Our target is an MTH865 family protein from Euryarchaeota: MGNIEEELREQFFEAFSPATYPISNQMDLVPTLPNGMSTRFESGDFSMTVIELSMRLSDKQDFPYETVEDLIEDLIDGMKEKGII

Our starting nanobody, numbered straight along the chain: QVQLQESGGGLVQAGGSLRLSCAASGSISDDTFMTWYRQAPGKQREWVATMDDDGKTLYASSVEGRFTLSRDNAKNTVYLQMNSLKPEDTAVYYCNLSETPVEYWGQGTQVTVSS

In silico complex, binder last:
């Protein structure tokens, strides 16, 4: 149990903070990711790639995002609404 | 568990076409992703294309417009139609099934594109 949300927030921050903001779509994030769309986020039993997350959350994203914090908050909220976390 | 079997690889001349198949057997849940990756010698494995259980697709920019995913739900098989092949498409192509957190991998199928 415990800290899946906190661990994912940290991983998202590390992965997405190098992007140039504002971002207008998910492809703006790809150049800064260590493995592009294959970049994987993991915490305990959770494991999903960027592409898997983007496909599951496509109706929960609200581009553009002015800051990495805004992006991460929407990602976490969308994951909770979809029951992913 | 789930087993994946790729097929359809081979040798083809530049500009040609191949269709890869990834057949899944065993029990599969609804929330799955079927992904093709490829790995050329001396390079890191790269993402090619993904299809979710609703049939939505996404492609790497290097293959978009040339490669097309399709699915036969009755056979639990995803196909990768590869057109306008280039020598840079030469790689071992791997099928991946993801049912978070579990992943299944096929053994890979060699695609060789000669100039």
């Amino acid at each position: 149990m415990g800290n899946i949300e906190e661990e994912l927030r940290e991983q998202f921050f590390e992965a997405f903070s190098p992007a140039t903001y504002p971002i207008s779509n998910q492809m703006d994030l790809v150049p800064t990711l260590p493995n592009g769309m294959s970049t994987r986020f993991e915490s305990g039993d959770f494991s999903m790639t960027v592409i898997e997350l983007s496909m599951r959350l496509s109706d929960k994203q609200d581009f553009p995002y002015e800051t990495v914090e805004d992006l991460i908050e929407d990602l976490i909220d969308g994951m909770k609404e979809k029951g992913i976390i | 568990q789930v087993q994946l079997q790729e097929s359809g690889g081979g040798l083809v001349q530049a500009g040609g076409s191949l269709r890869l198949s990834c057949a899944a057997s065993g029990s599969i849940s609804d929330d799955t992703f079927m992904t093709w990756y490829r790995q050329a010698p001396g390079k890191q494995r790269e993402w090619v294309a993904t299809m979710d259980d609703d049939g939505k697709t996404l492609y790497a920019s290097s293959v978009e417009g040339r490669f097309t995913l399709s699915r036969d739900n009755a056979k639990n098989t995803v196909y990768l139609q590869m057109n306008s092949l280039k020598p840079e498409d030469t790689a071992v192509y791997y099928c991946n099934l993801s049912e978070t957190p579990v992943e299944y991998w096929g053994q890979g199928t060699q695609v060789t594109v000669s100039s």

The structures and their effects on binding are all computed, and none has been tested by experiment.

## Round 1

We begin with two replacements in the binder, F to E at position 33 and E to D at position 103. Together they are likely detrimental to binding, relative to the starting design. In that design, F33 of CDR1 rests against the target's M48, E52, M55 and R56, while E103 of CDR3 forms a salt bridge with the target's R40, uncomfortably near the target's like-charged E52. The variant has no reliable placement on the target, and we cannot separate the two effects.

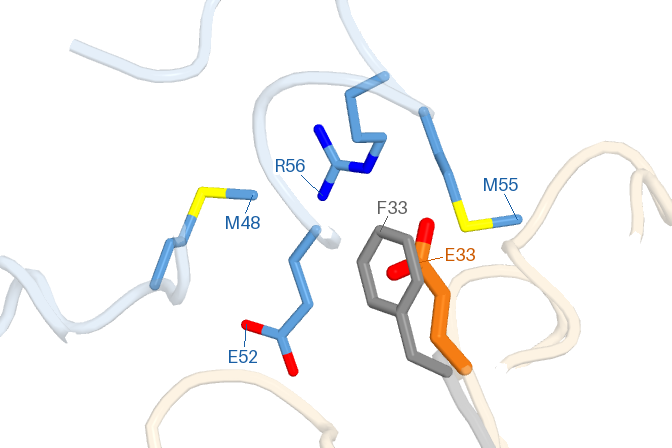
F to E at position 33, overlaid on the earlier pose by target M48, E52, M55 and R56, with the old side chain gray, the new one orange and the target's residues blue. Each close-up shows one of several predicted models, with close polar atoms joined by dashes; only those that persist from model to model count as bonds in the text.

## Round 2

Next comes L to N at position 58, in CDR2, and there is reason to expect weaker binding. The leucine lies against the target's I51, a nonpolar pairing. With the polar asparagine, no convincing complex emerges, though the lost contact alone may not explain that.

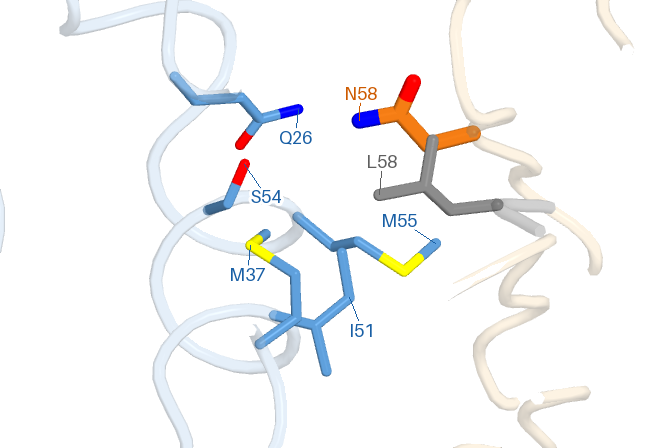
L to N at position 58, with target Q26, M37, I51, S54 and M55.

## Round 3

At the same site we try L to Y at position 58, a predicted step backward in binding. Leucine's contact with the target's I51 gives way to an uncertain pose. The ring may be awkward to fit, but that is a guess. The starting sequence remains our working design.

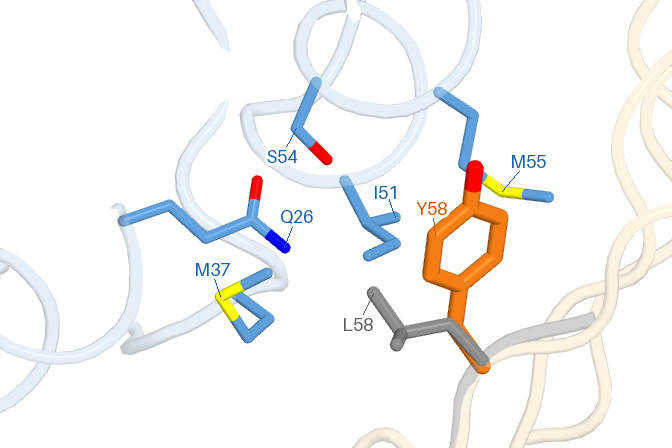
L to Y at position 58, overlaid on the earlier pose by target Q26, M37, I51, S54 and M55.

## Round 4

Now take T to I at position 50 with E to Y at position 103. This pair is likely beneficial for binding. In CDR2, T50 touches only the target's M55, whereas isoleucine also reaches I51 and E52. Y103 gives up the salt bridge and lies against the target's R40 and S47, leaving no negative charge there to face E52. Elsewhere, the binder's W47 gains a backbone hydrogen bond to the target's S38, and the binder's P101 meets the target's F46.

Fuller nonpolar packing and less repulsion could both contribute. We carry both replacements into the working design.

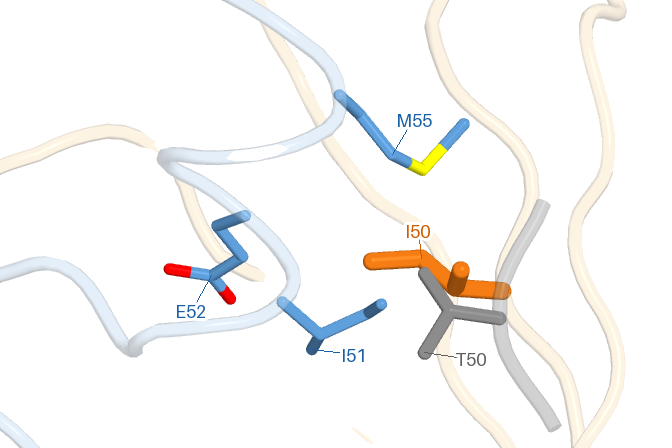
T to I at position 50, with target I51, E52 and M55.

## Round 5

Here is F to E at position 33 on its own. We have reason to expect much weaker binding than with the working design. The ring that covers the target's M48, E52, M55 and R56 is gone, and no dependable pose remains. A carboxylate is presumably a poor partner for methionines, and it may also repel E52.

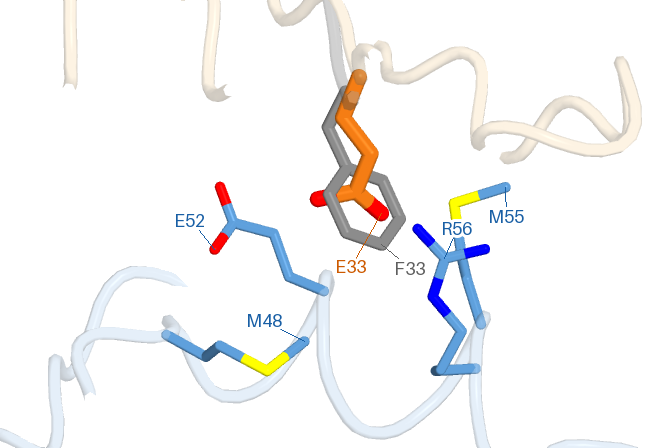
F to E at position 33, overlaid on the earlier pose by target M48, E52, M55 and R56.

## Round 6

We combine K to E at position 56 with Y to T at position 103. For binding, this is a large predicted step backward. The binder's K56, in CDR2, leans on the target's M55 and hydrogen bonds to its backbone and to S58, while our Y103 covers the target's R40 and S47. The variant cannot be placed with confidence. Glutamate cannot donate lysine's hydrogen bonds and threonine lacks tyrosine's reach, so either could be responsible.

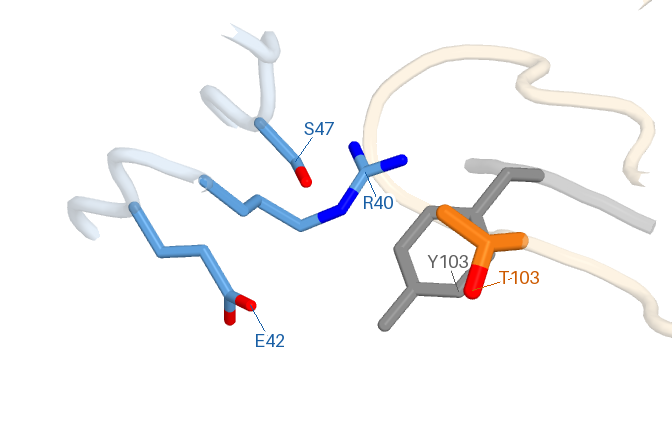
Y to T at position 103, with target R40, E42 and S47.

## Round 7

Consider I to L at position 50. It is likely very detrimental to binding. Isoleucine nestles against the target's I51, E52 and M55, yet its isomer yields no trustworthy complex. Size and greasiness hardly change, so shape seems to matter: isoleucine, like the original threonine, branches at the beta carbon, and leucine branches farther out.

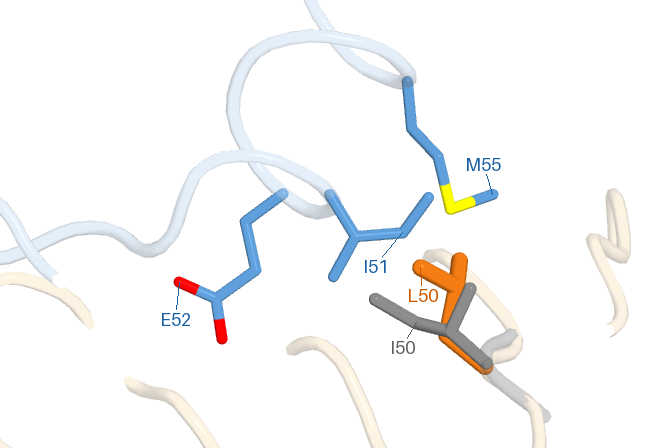
I to L at position 50, overlaid on the earlier pose by target I51, E52 and M55.

## Round 8

With I to F at position 50, there is reason to expect that binding becomes far weaker. The snug contact with the target's I51, E52 and M55 again gives way to an unresolved pose. Phenylalanine is bulkier and also lacks the beta branch, which supports the idea that this helical surface needs a particular shape.

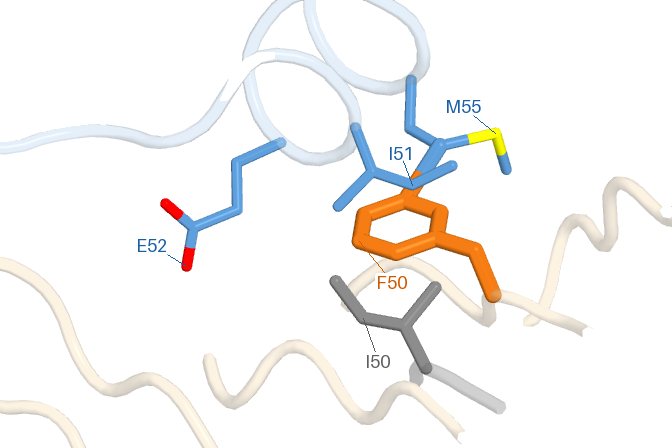
I to F at position 50, with target I51, E52 and M55.

## Round 9

In CDR3 we make P to E at position 101 and Y to F at position 103. Predicted binding takes a large step backward. Our P101 sits against the target's D45 and F46, and our Y103 against R40 and S47; the variant has no clear docking position. Glutamate would free the loop from proline's constraint and bring like charge toward D45. The missing tyrosine hydroxyl might also matter.

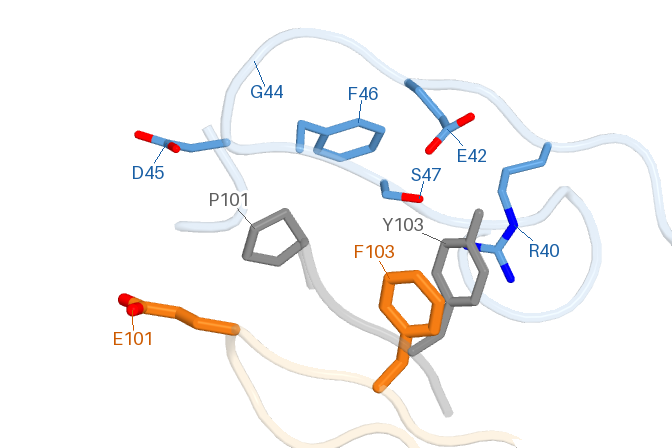
P to E at position 101 and Y to F at position 103, overlaid on the earlier pose by target R40, E42 and G44 through S47.

## Round 10

F to E at position 33 now comes with S to L at position 98, a pair likely to harm binding severely. Our F33 covers the target's helix around M55, and S98, in CDR3, hydrogen bonds to the target's E52, which leucine's side chain cannot do. No credible pose survives. Since E33 is very damaging alone, we learn little about L98.

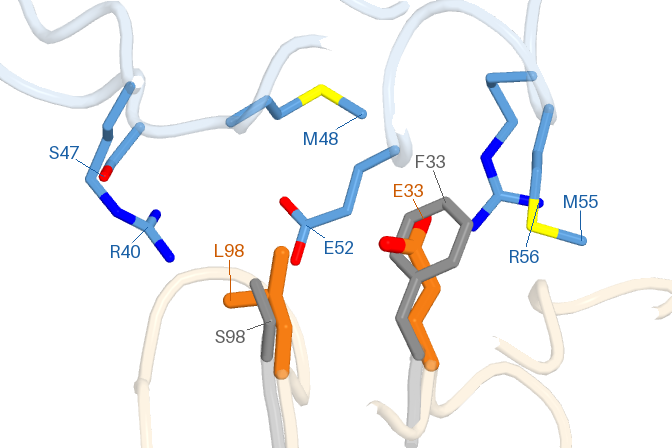
F to E at position 33 and S to L at position 98, overlaid on the earlier pose by target R40, S47, M48, E52, M55 and R56.

## Round 11

In CDR1 we try T to E at position 32 and F to R at position 33. There is reason to expect much weaker binding. Our T32 only grazes the target's R56, while F33 is well seated on M48, E52, M55 and R56. The new charges might seem to complement R56 and E52, but the variant finds no settled placement. Losing the ring is a plausible cause, though it is not isolated here.

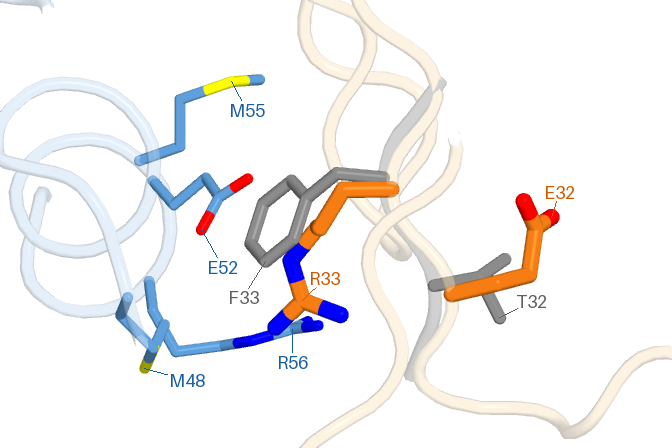
T to E at position 32 and F to R at position 33, overlaid on the earlier pose by target M48, E52, M55 and R56.

## Round 12

Now for Y to D at position 103 alone, a major predicted setback for binding. Tyrosine lies along the target's R40 and S47, and with aspartate the pose becomes unreliable. An acid could in principle pair with R40, but this short one offers little packing surface and may be repelled by the target's nearby acids.

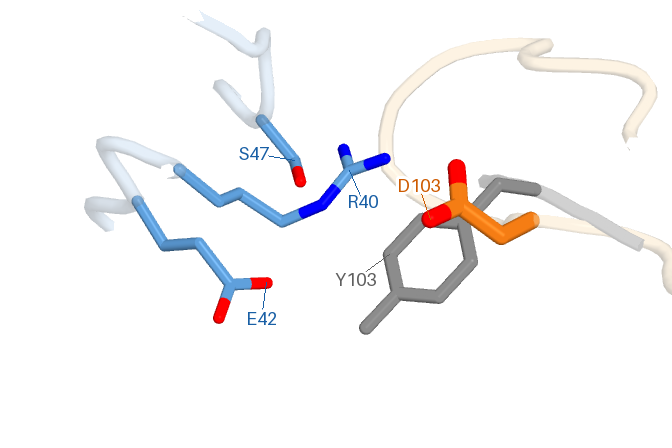
Y to D at position 103, overlaid on the earlier pose by target R40, E42 and S47.

## Round 13

We pair D to N at position 31 with L to K at position 58, which is likely neutral for binding. In CDR1, D31 just brushes the target's R56, and asparagine makes no lasting contact. Our L58 rests on the target's M55 in this comparison; lysine keeps that contact and adds a hydrogen bond to S54. Meanwhile, the backbone bond from our W47 to the target's S38 disappears. Gains and losses may cancel, and we keep neither replacement.

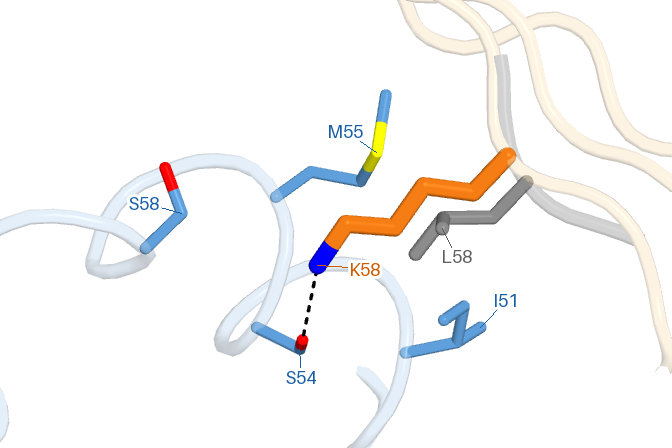
L to K at position 58, with target I51, S54, M55 and S58.

## Round 14

Next are T to Y at position 32 and E to Q at position 99. There is reason to expect that they make binding stronger. Our residue 32 only skims the target's R56 before and after, and residue 99, in CDR3, has no steady contact in either form. Elsewhere, our D52 gains a salt bridge to the target's R56, while our W47 loses its backbone bond to S38.

The replaced residues' own contacts do not explain the gain; a shift in the loops or the removal of a negative charge might. Both join the working design.

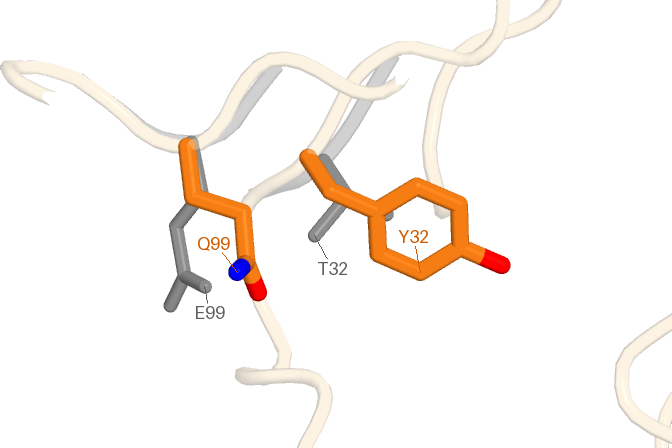
T to Y at position 32 and E to Q at position 99, with no target residue near enough to draw.

## Round 15

We turn to T to N at position 100, in CDR3. In terms of binding, this is a predicted improvement over the working design. Threonine hydrogen bonds to the backbone of the target's S47. Asparagine preserves that bond and also settles against F46 and M48, while our Y103 renews its contact with S47. The longer side chain apparently fits this strand more fully, and we carry N100 forward.

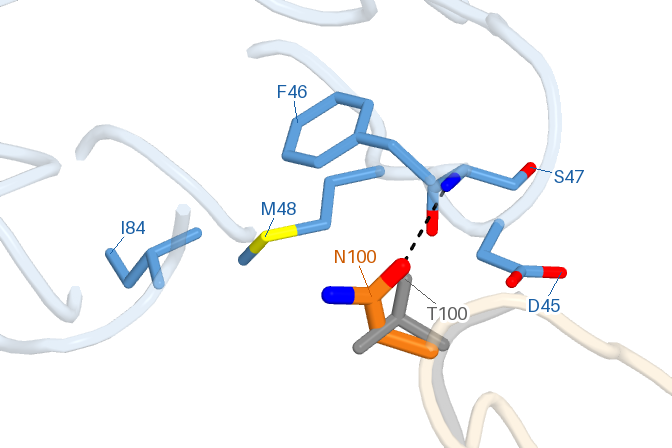
T to N at position 100, with target D45, F46, S47, M48 and I84.

## Round 16

Take D to Y at position 31 together with S to Y at position 98. These are likely highly detrimental to binding. In the working design, D31 now forms a salt bridge with the target's R56, and S98 hydrogen bonds to the target's E52. With two bulky rings, no firm pose is found. Lost charge pairing or crowding near E52 could each be the reason.

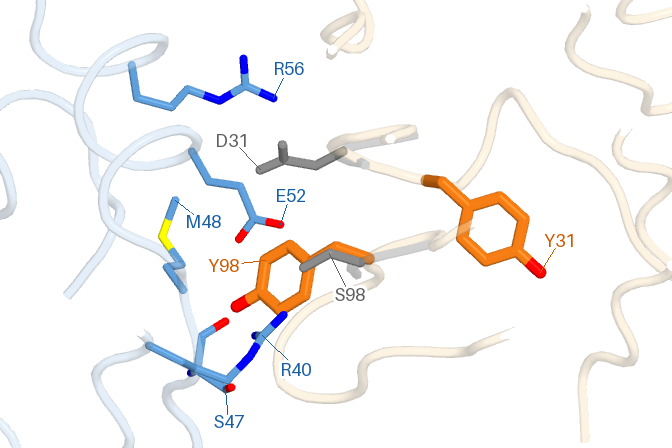
D to Y at position 31 and S to Y at position 98, overlaid on the earlier pose by target R40, S47, M48, E52 and R56.

## Round 17

With F to A at position 33 and K to T at position 56, we can expect far weaker binding. Both original residues press on the target's M55: F33 also spans M48, E52 and R56, and K56 hydrogen bonds to the M55 backbone. The variant lacks a believable pose. Shortening both side chains probably leaves that helix poorly covered, though we cannot divide the blame.

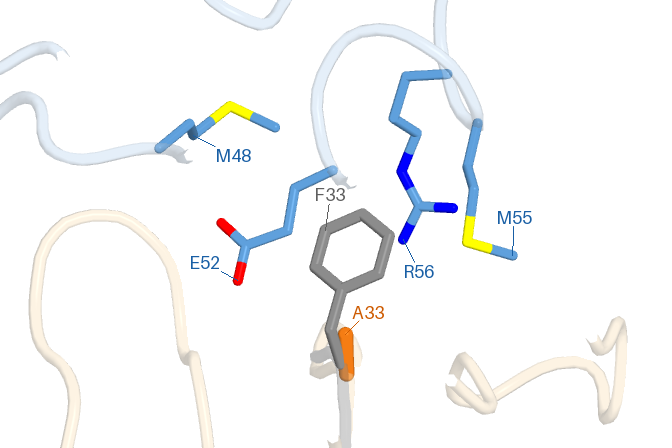
F to A at position 33, overlaid on the earlier pose by target M48, E52, M55 and R56.

## Round 18

In CDR2 we make D to S at position 52 and L to G at position 58. Predicted binding shows neither a gain nor a loss. Our D52 touches the target's M55 and forms a salt bridge with R56, whereas serine only grazes them. Glycine gives up leucine's contact with the target's I51. Our K56 also stops packing against M55, and our Y103 against S47. The contacts do not explain why so much loss is tolerated, and the working design stays unchanged.

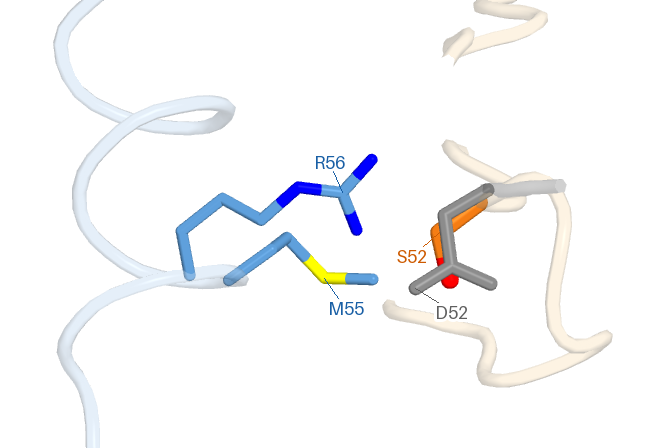
D to S at position 52, with target M55 and R56.

## What the target asks of a binder

The best design overall comes from round 15 and carries Y32, I50, Q99, N100 and Y103: QVQLQESGGGLVQAGGSLRLSCAASGSISDDYFMTWYRQAPGKQREWVAIMDDDGKTLYASSVEGRFTLSRDNAKNTVYLQMNSLKPEDTAVYYCNLSQNPVYYWGQGTQVTVSS

It is predicted to bind far better than the starting nanobody, with moderate confidence in the modeled interface.

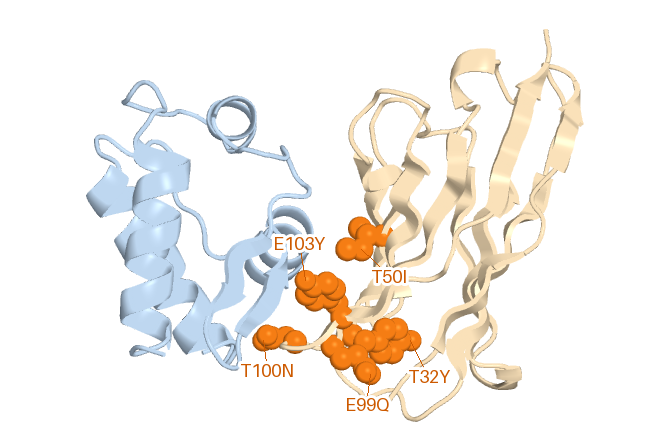
The final complex, with the target pale blue, the binder pale orange and the side chains that differ from the start as orange spheres.

The predictions favor close, well-shaped packing on the target's helix from I51 to R56. Keep the aromatic F33 and the beta-branched I50 there, supported by the framework's W47. Around them, the favored design has polar partners: S98 for the target's E52, K56 for the M55 backbone, and D31, D52 and D53 for R56. Their individual worth is less certain, and D52 appears dispensable in at least one combination.

Along the target's D45 to M48 and neighboring R40, the predictions favor N100, which combines a backbone hydrogen bond with packing, the rigid P101 and the broad ring of Y103. Binder residues Y32 and Q99 help as a pair, for reasons that remain unclear.

The predictions argue against glutamate at binder position 33, leucine or phenylalanine at 50, and aspartate at 103. Every variant lacking F33 fares worse. Position 58 follows no simple rule: asparagine and tyrosine are unfavorable in the starting design, while lysine and glycine are tolerated later alongside other replacements.